The target was a bacterial MaoC-like domain-containing protein. The binding site lay across several of its β-strands and the adjoining loops, where charged side chains bordered a patch of threonine and isoleucine.

Target sequence: MSLNASDLKEGTTHSARLVEDLKRTQIVQYAGSSGDYNPIHTDELFATQAAGYPGVFAHGMLTMGMTGKMLTDYVGDGRLTKFGVRFTNQVWPGDDLDSTATFENMEDVDGETLANFEVTTINQDGAVVLKGYAQARVD

The binder was a 116-residue nanobody, numbered here sequentially along its chain.

Starting sequence: QVQLVESGGGLVRTGGSLRLSCAASGSDFGDSDFKWYRQAPGLQREWIATIVSKRTIFYASSVEGRFTGSRENEETVYLYLNNLEPEDTAVYYCEVYLVDIGESYWGQGTQVTVSS

Computed backbone of the complex, before any changes:
Amino acid sequence: MSLNASDLKEGTTHSARLVEDLKRTQIVQYAGSSGDYNPIHTDELFATQAAGYPGVFAHGMLTMGMTGKMLTDYVGDGRLTKFGVRFTNQVWPGDDLDSTATFENMEDVDGETLANFEVTTINQDGAVVLKGYAQARVD
Amino acid sequence: QVQLVESGGGLVRTGGSLRLSCAASGSDFGDSDFKWYRQAPGLQREWIATIVSKRTIFYASSVEGRFTGSRENEETVYLYLNNLEPEDTAVYYCEVYLVDIGESYWGQGTQVTVSS
Repeated sequence: MSLNASDLKEGTTHSARLVEDLKRTQIVQYAGSSGDYNPIHTDELFATQAAGYPGVFAHGMLTMGMTGKMLTDYVGDGRLTKFGVRFTNQVWPGDDLDSTATFENMEDVDGETLANFEVTTINQDGAVVLKGYAQARVD
Repeated sequence: QVQLVESGGGLVRTGGSLRLSCAASGSDFGDSDFKWYRQAPGLQREWIATIVSKRTIFYASSVEGRFTGSRENEETVYLYLNNLEPEDTAVYYCEVYLVDIGESYWGQGTQVTVSS
């Protein structure tokens, strides 16, 4: 169902669980589909011995992709006009991720109503792994 | 140097309410995330809430509906504890995460004791 301007008020939020117990195989699948085989995501020996991490971790873009799915499920396919993020902590195998879109304001651009959102994704420890903004056309 | 000071703890009866405060100093906190935790004796520290902005706040399921976080400004957050039960007895800690530096800082905690 598409999102209507009348449903958006100060304080309106939409939240979803993105993943539970993120698997290494999900990271591998994303590496294959994206073509991003950076060894910090795919090679345990490289991540630990050369890069100094505790192990491999998820691509930031995988987290953005899962967050983006929550947004498009919320606003409707083809409605998302802007989506920008910063990756603020690593996402590790085993993590649970939750994301929230928080309505900020609307603007009228060329006869269209665009809603602006603050977007935040956290892990099971309450640590913010992604924060940013989204904009969507609403009815 | 970054310092966090929690306050507002105390002794309260079951069903009572308290407001905890966390005041941060020593840095620019405009791009920061505040978190509340609690730790009861003999238990692991439990995440309670993450306060990203005035409008974006996450809660652990164990306290959702009873506890409310708020952010007054860049340096100050609150945690409103309502309908308190004896199992809410714990030391409550504030943490701030500075996104630009990638580091966290902790306060010393404030004791909340809920009596029957």

Structures and outcomes alike were computed rather than measured, with each effect drawn from a comparison of predicted interfaces. Every round began from the best design so far, called the parent sequence.

Round 1 tested S53N in CDR2, and the variant's predicted binding underperformed that of the parent sequence. Ser53 had hydrogen-bonded to the target's Glu118. Asn53 bonded instead to the target's Asn89 and Thr88 backbone, with the nanobody in a different pose. The longer amide may not have fitted where the small hydroxyl sat.

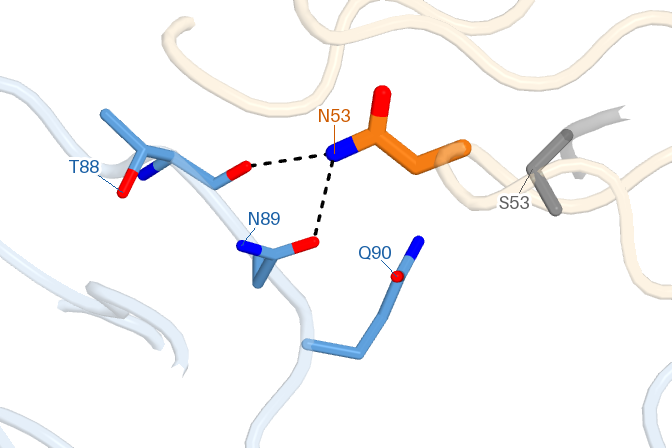
S53N near the target's Thr88, Asn89 and Gln90, with the old binder laid onto the new pose and, as in all close-ups, the old side chain gray, the new one orange and target residues blue. The close-ups each come from a single predicted structure, whose polar contacts are dashed; the text goes by what most predictions agree on, which may be fewer bonds.

In round 2, F58Y in CDR2 was highly detrimental to predicted binding. Phe58 had rested on the target's Thr100, Thr120 and Ile122, whereas the variant could not be placed reliably. Tyrosine adds only a hydroxyl, which suggested that this patch was particular about side-chain shape and polarity.

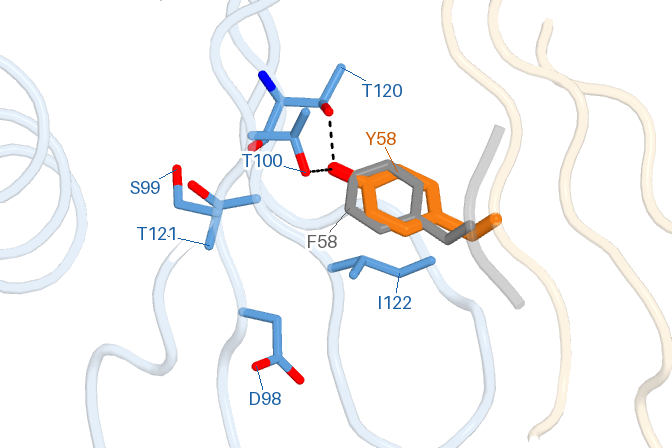
F58Y beside the target's Thr100, Thr120 and Ile122.

With S53I in round 3, modelled binding suffered badly, and no dependable pose emerged. Isoleucine could not supply serine's hydrogen bond to the target's Glu118, and its branched, nonpolar bulk was probably a poor neighbor for a carboxylate.

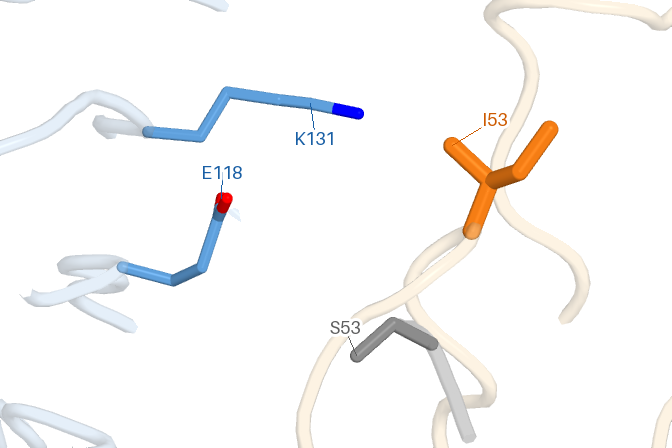
S53I with the target's Glu118 and Lys131.

Round 4 introduced T56A in CDR2, and the predicted bond with the target was stronger than in the parent sequence. Thr56 had hydrogen-bonded to the target's Thr102 and Glu118, while Ala56 simply lay against Glu118. Elsewhere, the binder's Asp100 gained a salt bridge to the target's Arg86. The smaller side chain may have let the nanobody settle more favorably. T56A was carried forward.

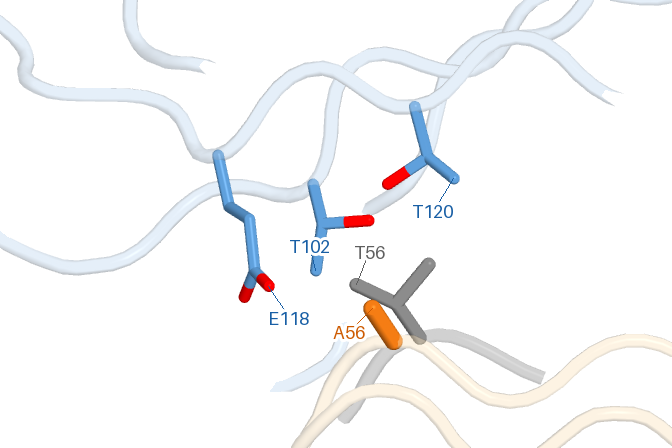
T56A among the target's Thr102, Glu118 and Thr120.

Relative to the updated parent sequence, S32A in round 5 sharply lowered predicted affinity and left the pose uncertain. Ser32, in CDR1, had only grazed the target's Lys131, so its contacts did not explain the loss. Its hydroxyl may have helped shape the loop.

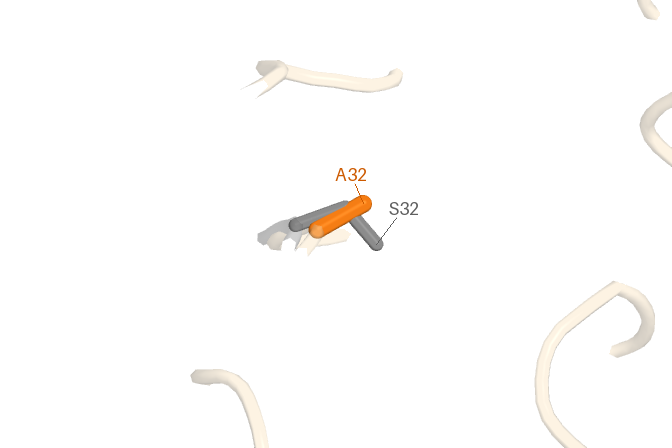
S32A, with the variant laid onto the earlier pose and no target residue close enough to draw.

Round 6 repeated S53N, now alongside Ala56, and the modelled complex was far less stable. The pose changed again, and serine's hydrogen bond to the target's Glu118 gave way to bonds with Asn89 and the Thr88 backbone. New hydrogen bonds in another pose evidently did not compensate.

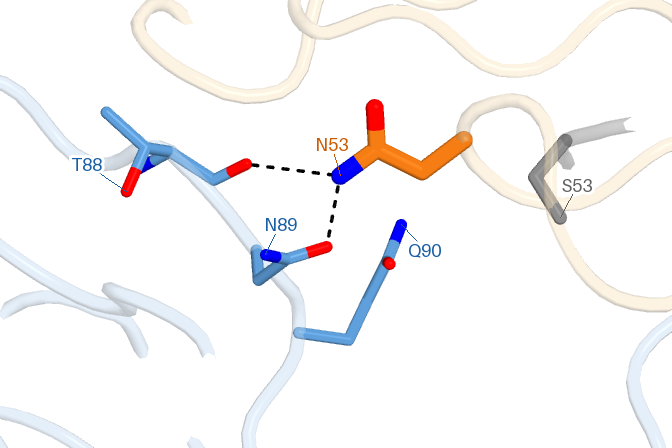
S53N near the target's Thr88, Asn89 and Gln90, with the old binder laid onto the new pose.

Round 7 combined S32I and D33K in CDR1, and predicted binding fell far short of the parent sequence's, with no trustworthy pose. Ser32 had been marginal to the interface, but Asp33 had lain against the target's Val128 and formed a salt bridge with Lys131. Facing lysine with lysine was plausibly repulsive, although either substitution could have caused the loss.

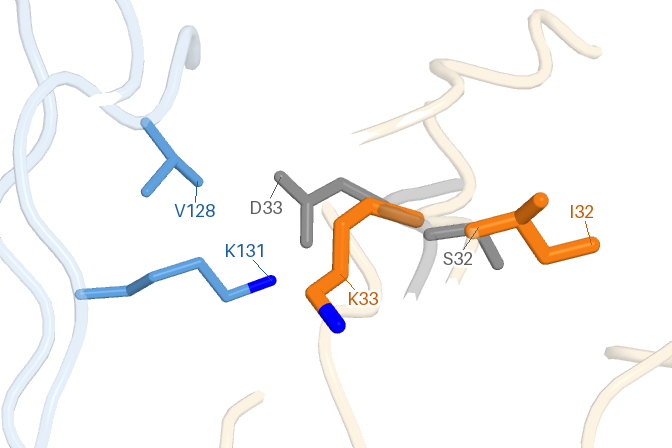
S32I and D33K near the target's Val128 and Lys131, with the variant laid onto the earlier pose.

For predicted binding, F58L in round 8 was severely detrimental. The fit of Phe58 over the target's Thr100, Thr120 and Ile122 was replaced by an unsettled pose. Leucine is also hydrophobic, so the ring's broad, flat shape seemed to matter beyond its nonpolar character.

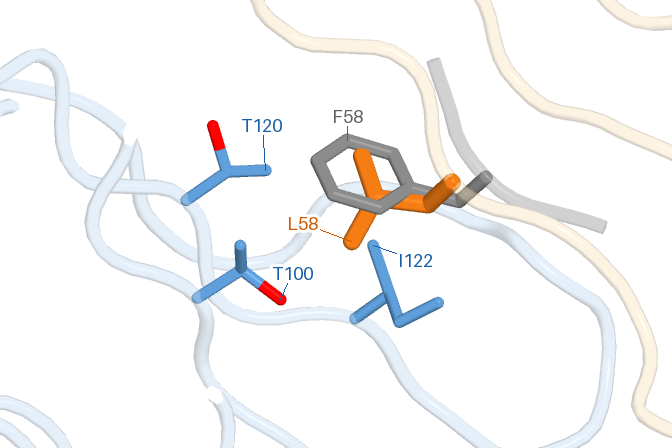
F58L with the target's Thr100, Thr120 and Ile122.

When round 9 paired K35E in CDR1 with T50Y in CDR2, computed binding suffered heavily and no convincing pose was found. Lys35 had brushed the target's Asp125, Gly126 and Ala127, and Thr50 had hydrogen-bonded to the Gly126 backbone. Glutamate might have repelled Asp125, or tyrosine might have crowded the loop, but the two effects could not be separated.

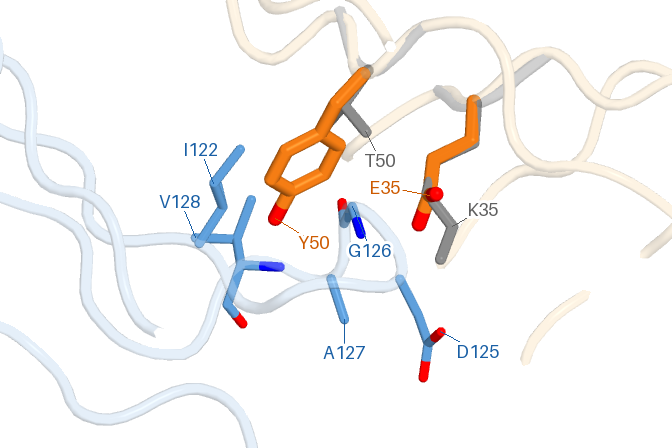
K35E and T50Y by the target's Ile122 and Asp125 to Val128, with the variant laid onto the earlier pose.

In the R55Y variant of round 10, the modelled association was stronger than in the parent sequence. Arg55, in CDR2, had leaned on the target's Thr102. Tyr55 lay against the target's loop at Glu10 and Gly11 and hydrogen-bonded to Glu10. The binder's Lys54 also gained a salt bridge to Glu10, while Ala56 left Glu118. A flat ring with a hydroxyl appeared to suit a loop offering exposed glycine backbone beside a carboxylate. R55Y joined the parent sequence.

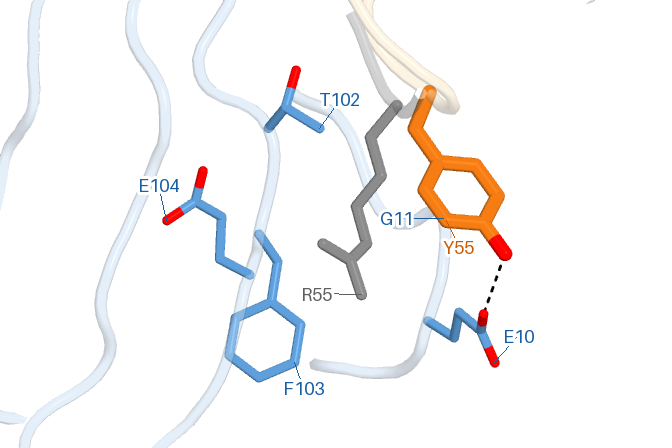
R55Y with the target's Glu10, Gly11, Thr102 and Glu104.

Against that baseline, F58V in round 11 lowered predicted affinity. Val58 kept contact with the target's Ile122 but lost Thr100 and Thr120, and the binder's Lys54 lost its salt bridge. New packing by the binder's Lys35, Trp47 and Ala56 did not make up the difference. Valine seemed too small to span the patch, though the contacts did not show why it cost less than leucine.

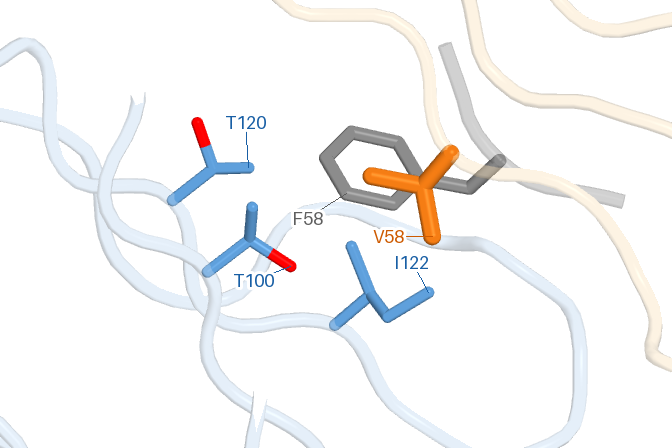
F58V beside the target's Thr100, Thr120 and Ile122.

Following F58N in round 12, the predicted complex was much less stable and had no well-defined pose. A small polar amide was presumably unable to replace the ring's nonpolar coverage of the target's Thr100, Thr120 and Ile122.

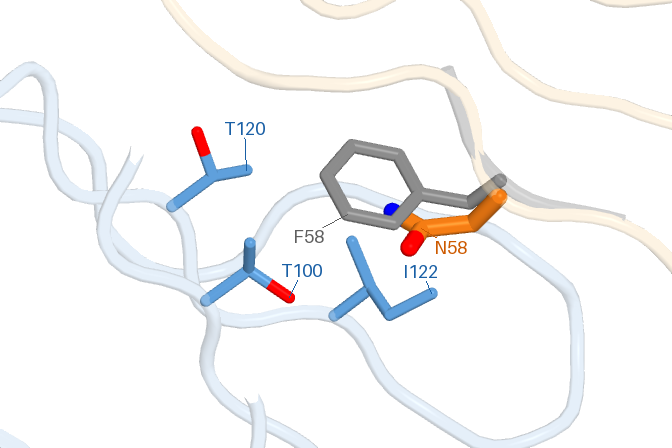
F58N near the target's Thr100, Thr120 and Ile122, with the variant laid onto the earlier pose.

The D33S variant of round 13 underperformed the parent sequence in predicted binding. Ser33 lost aspartate's salt bridge to the target's Lys131 and only skimmed Val128, although the binder's Trp47 gained contact with the target's Ile122. This pointed to a need for negative charge opposite Lys131.

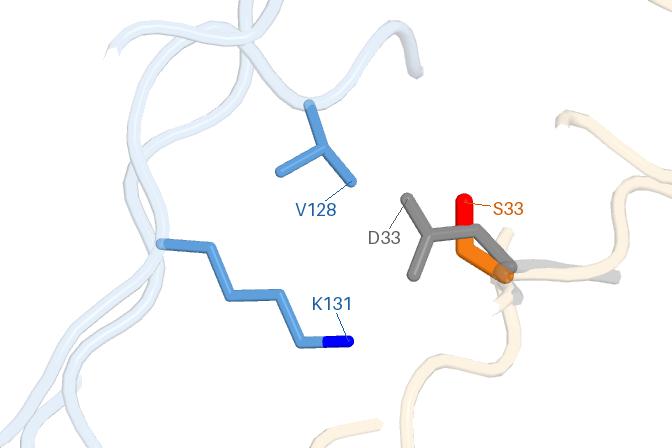
D33S with the target's Val128 and Lys131.

In round 14, V99D in CDR3 was detrimental to modelled binding. Val99 had packed against the target's Lys131, whereas Asp99 formed a salt bridge with Arg86. The binder's Asp31 gained a backbone hydrogen bond to Lys131 and Thr50 reached the target's Ile122, but Asp33 left Val128 and Tyr97 lost its bond to the Thr88 backbone. The new charge pair apparently did not repay the lost packing and hydrogen bond.

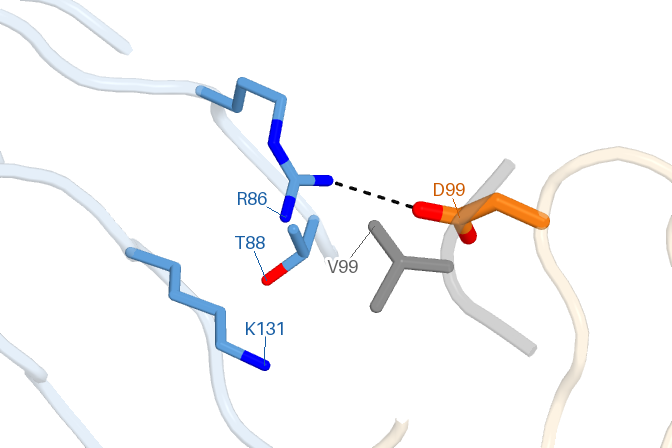
V99D among the target's Arg86, Thr88 and Lys131.

With D31P in CDR1, tested in round 15, predicted binding suffered. Asp31 had formed salt bridges with the target's Arg86 and Lys131, while Pro31 made no lasting contact. The binder's Thr50 again reached Ile122, and the contacts of Asp33 with Val128 and Tyr97 with Thr88 again disappeared. Losing a charge that served two partners was the likely cost, though proline may also have distorted the loop.

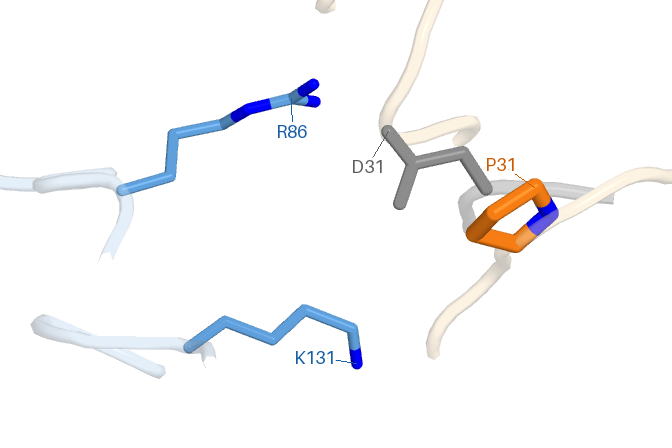
D31P with the target's Arg86 and Lys131.

In round 16, the Y97M variant was predicted to hold the target more weakly than the parent sequence did. Tyr97, in CDR3, had hydrogen-bonded to the backbone of the target's Thr88, but Met97 found no consistent partner. The binder's Thr50 gained Ile122 and Asp33 lost Val128. The position seemed to need a hydrogen-bond donor, which methionine's side chain lacks.

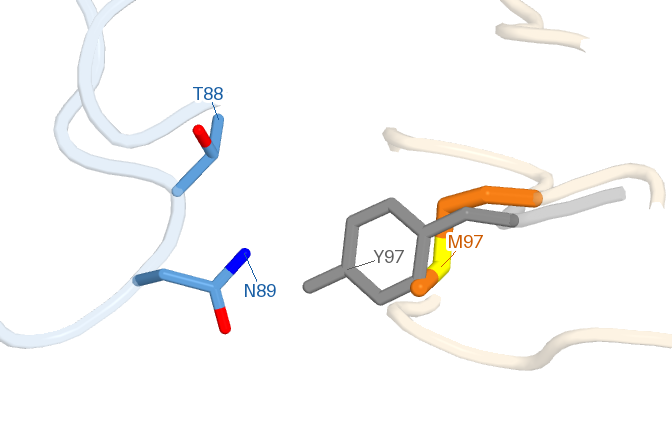
Y97M near the target's Thr88 and Asn89.

Round 17 combined Y97R and G102K in CDR3, which raised predicted affinity above the parent sequence's. Arg97 kept the hydrogen bond to the target's Thr88 backbone and added one to Asn89. The binder's Gly102 had made no stable contact, and Lys102 only just reached the target's Phe87. The binder's Asp33 lost its packing on Val128. Arginine's long reach and multiple donors offered a plausible explanation, but neither substitution was tested alone. Both were retained.

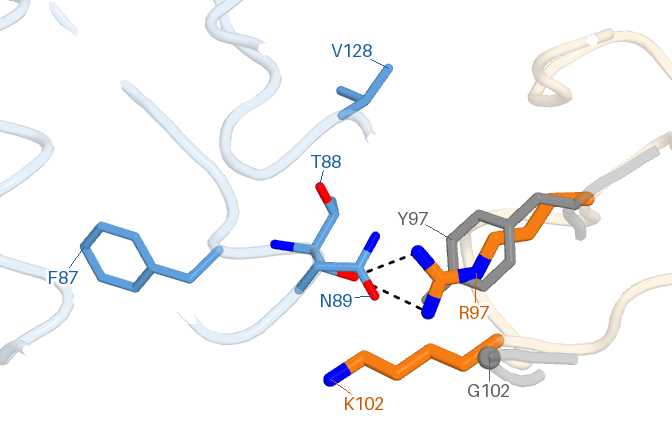
Y97R and G102K with the target's Phe87, Thr88, Asn89 and Val128.

The best design overall carried R55Y, T56A, Y97R and G102K. Its predicted binding was far better than that of the starting sequence, and its interface was modelled with confidence.

Final sequence: QVQLVESGGGLVRTGGSLRLSCAASGSDFGDSDFKWYRQAPGLQREWIATIVSKYAIFYASSVEGRFTGSRENEETVYLYLNNLEPEDTAVYYCEVRLVDIKESYWGQGTQVTVSS

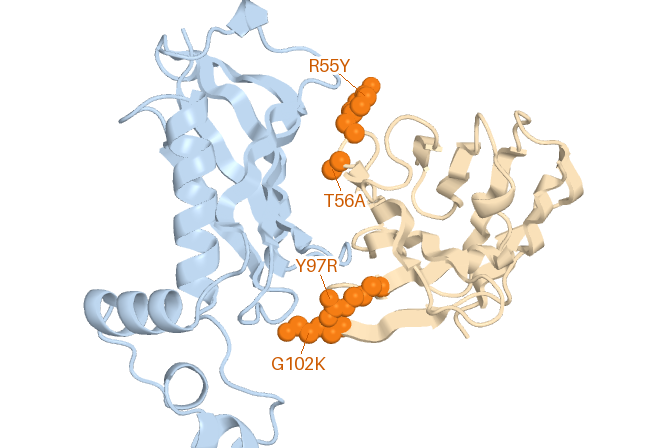
The whole final complex, with the target pale blue, the binder pale orange and the side chains that differ from the start shown as orange spheres.

Taken together, the predictions favored phenylalanine at binder position 58, covering the target's Thr100, Thr120 and Ile122, and acidic Asp31 and Asp33 facing the target's basic Arg86 and Lys131. In CDR2, they favored a small hydroxyl at 53 for the target's Glu118, a compact alanine at 56, and tyrosine at 55 beside Lys54 to engage the Glu10 loop. In CDR3, they favored nonpolar valine at 99 and a long hydrogen-bond donor at 97 for the target's Thr88 and Asn89, with arginine there tested only alongside Lys102. The binder's Trp47 and Thr50 held the target's Asp125–Gly126 loop, though neither was varied alone.

The predictions disfavored every replacement tried for Phe58, larger side chains at 53, loss of either CDR1 aspartate, changes to Ser32, the K35E and T50Y pair, methionine at 97 and aspartate at 99. A new salt bridge or hydrogen bond was not favored when it came at the expense of the existing fit.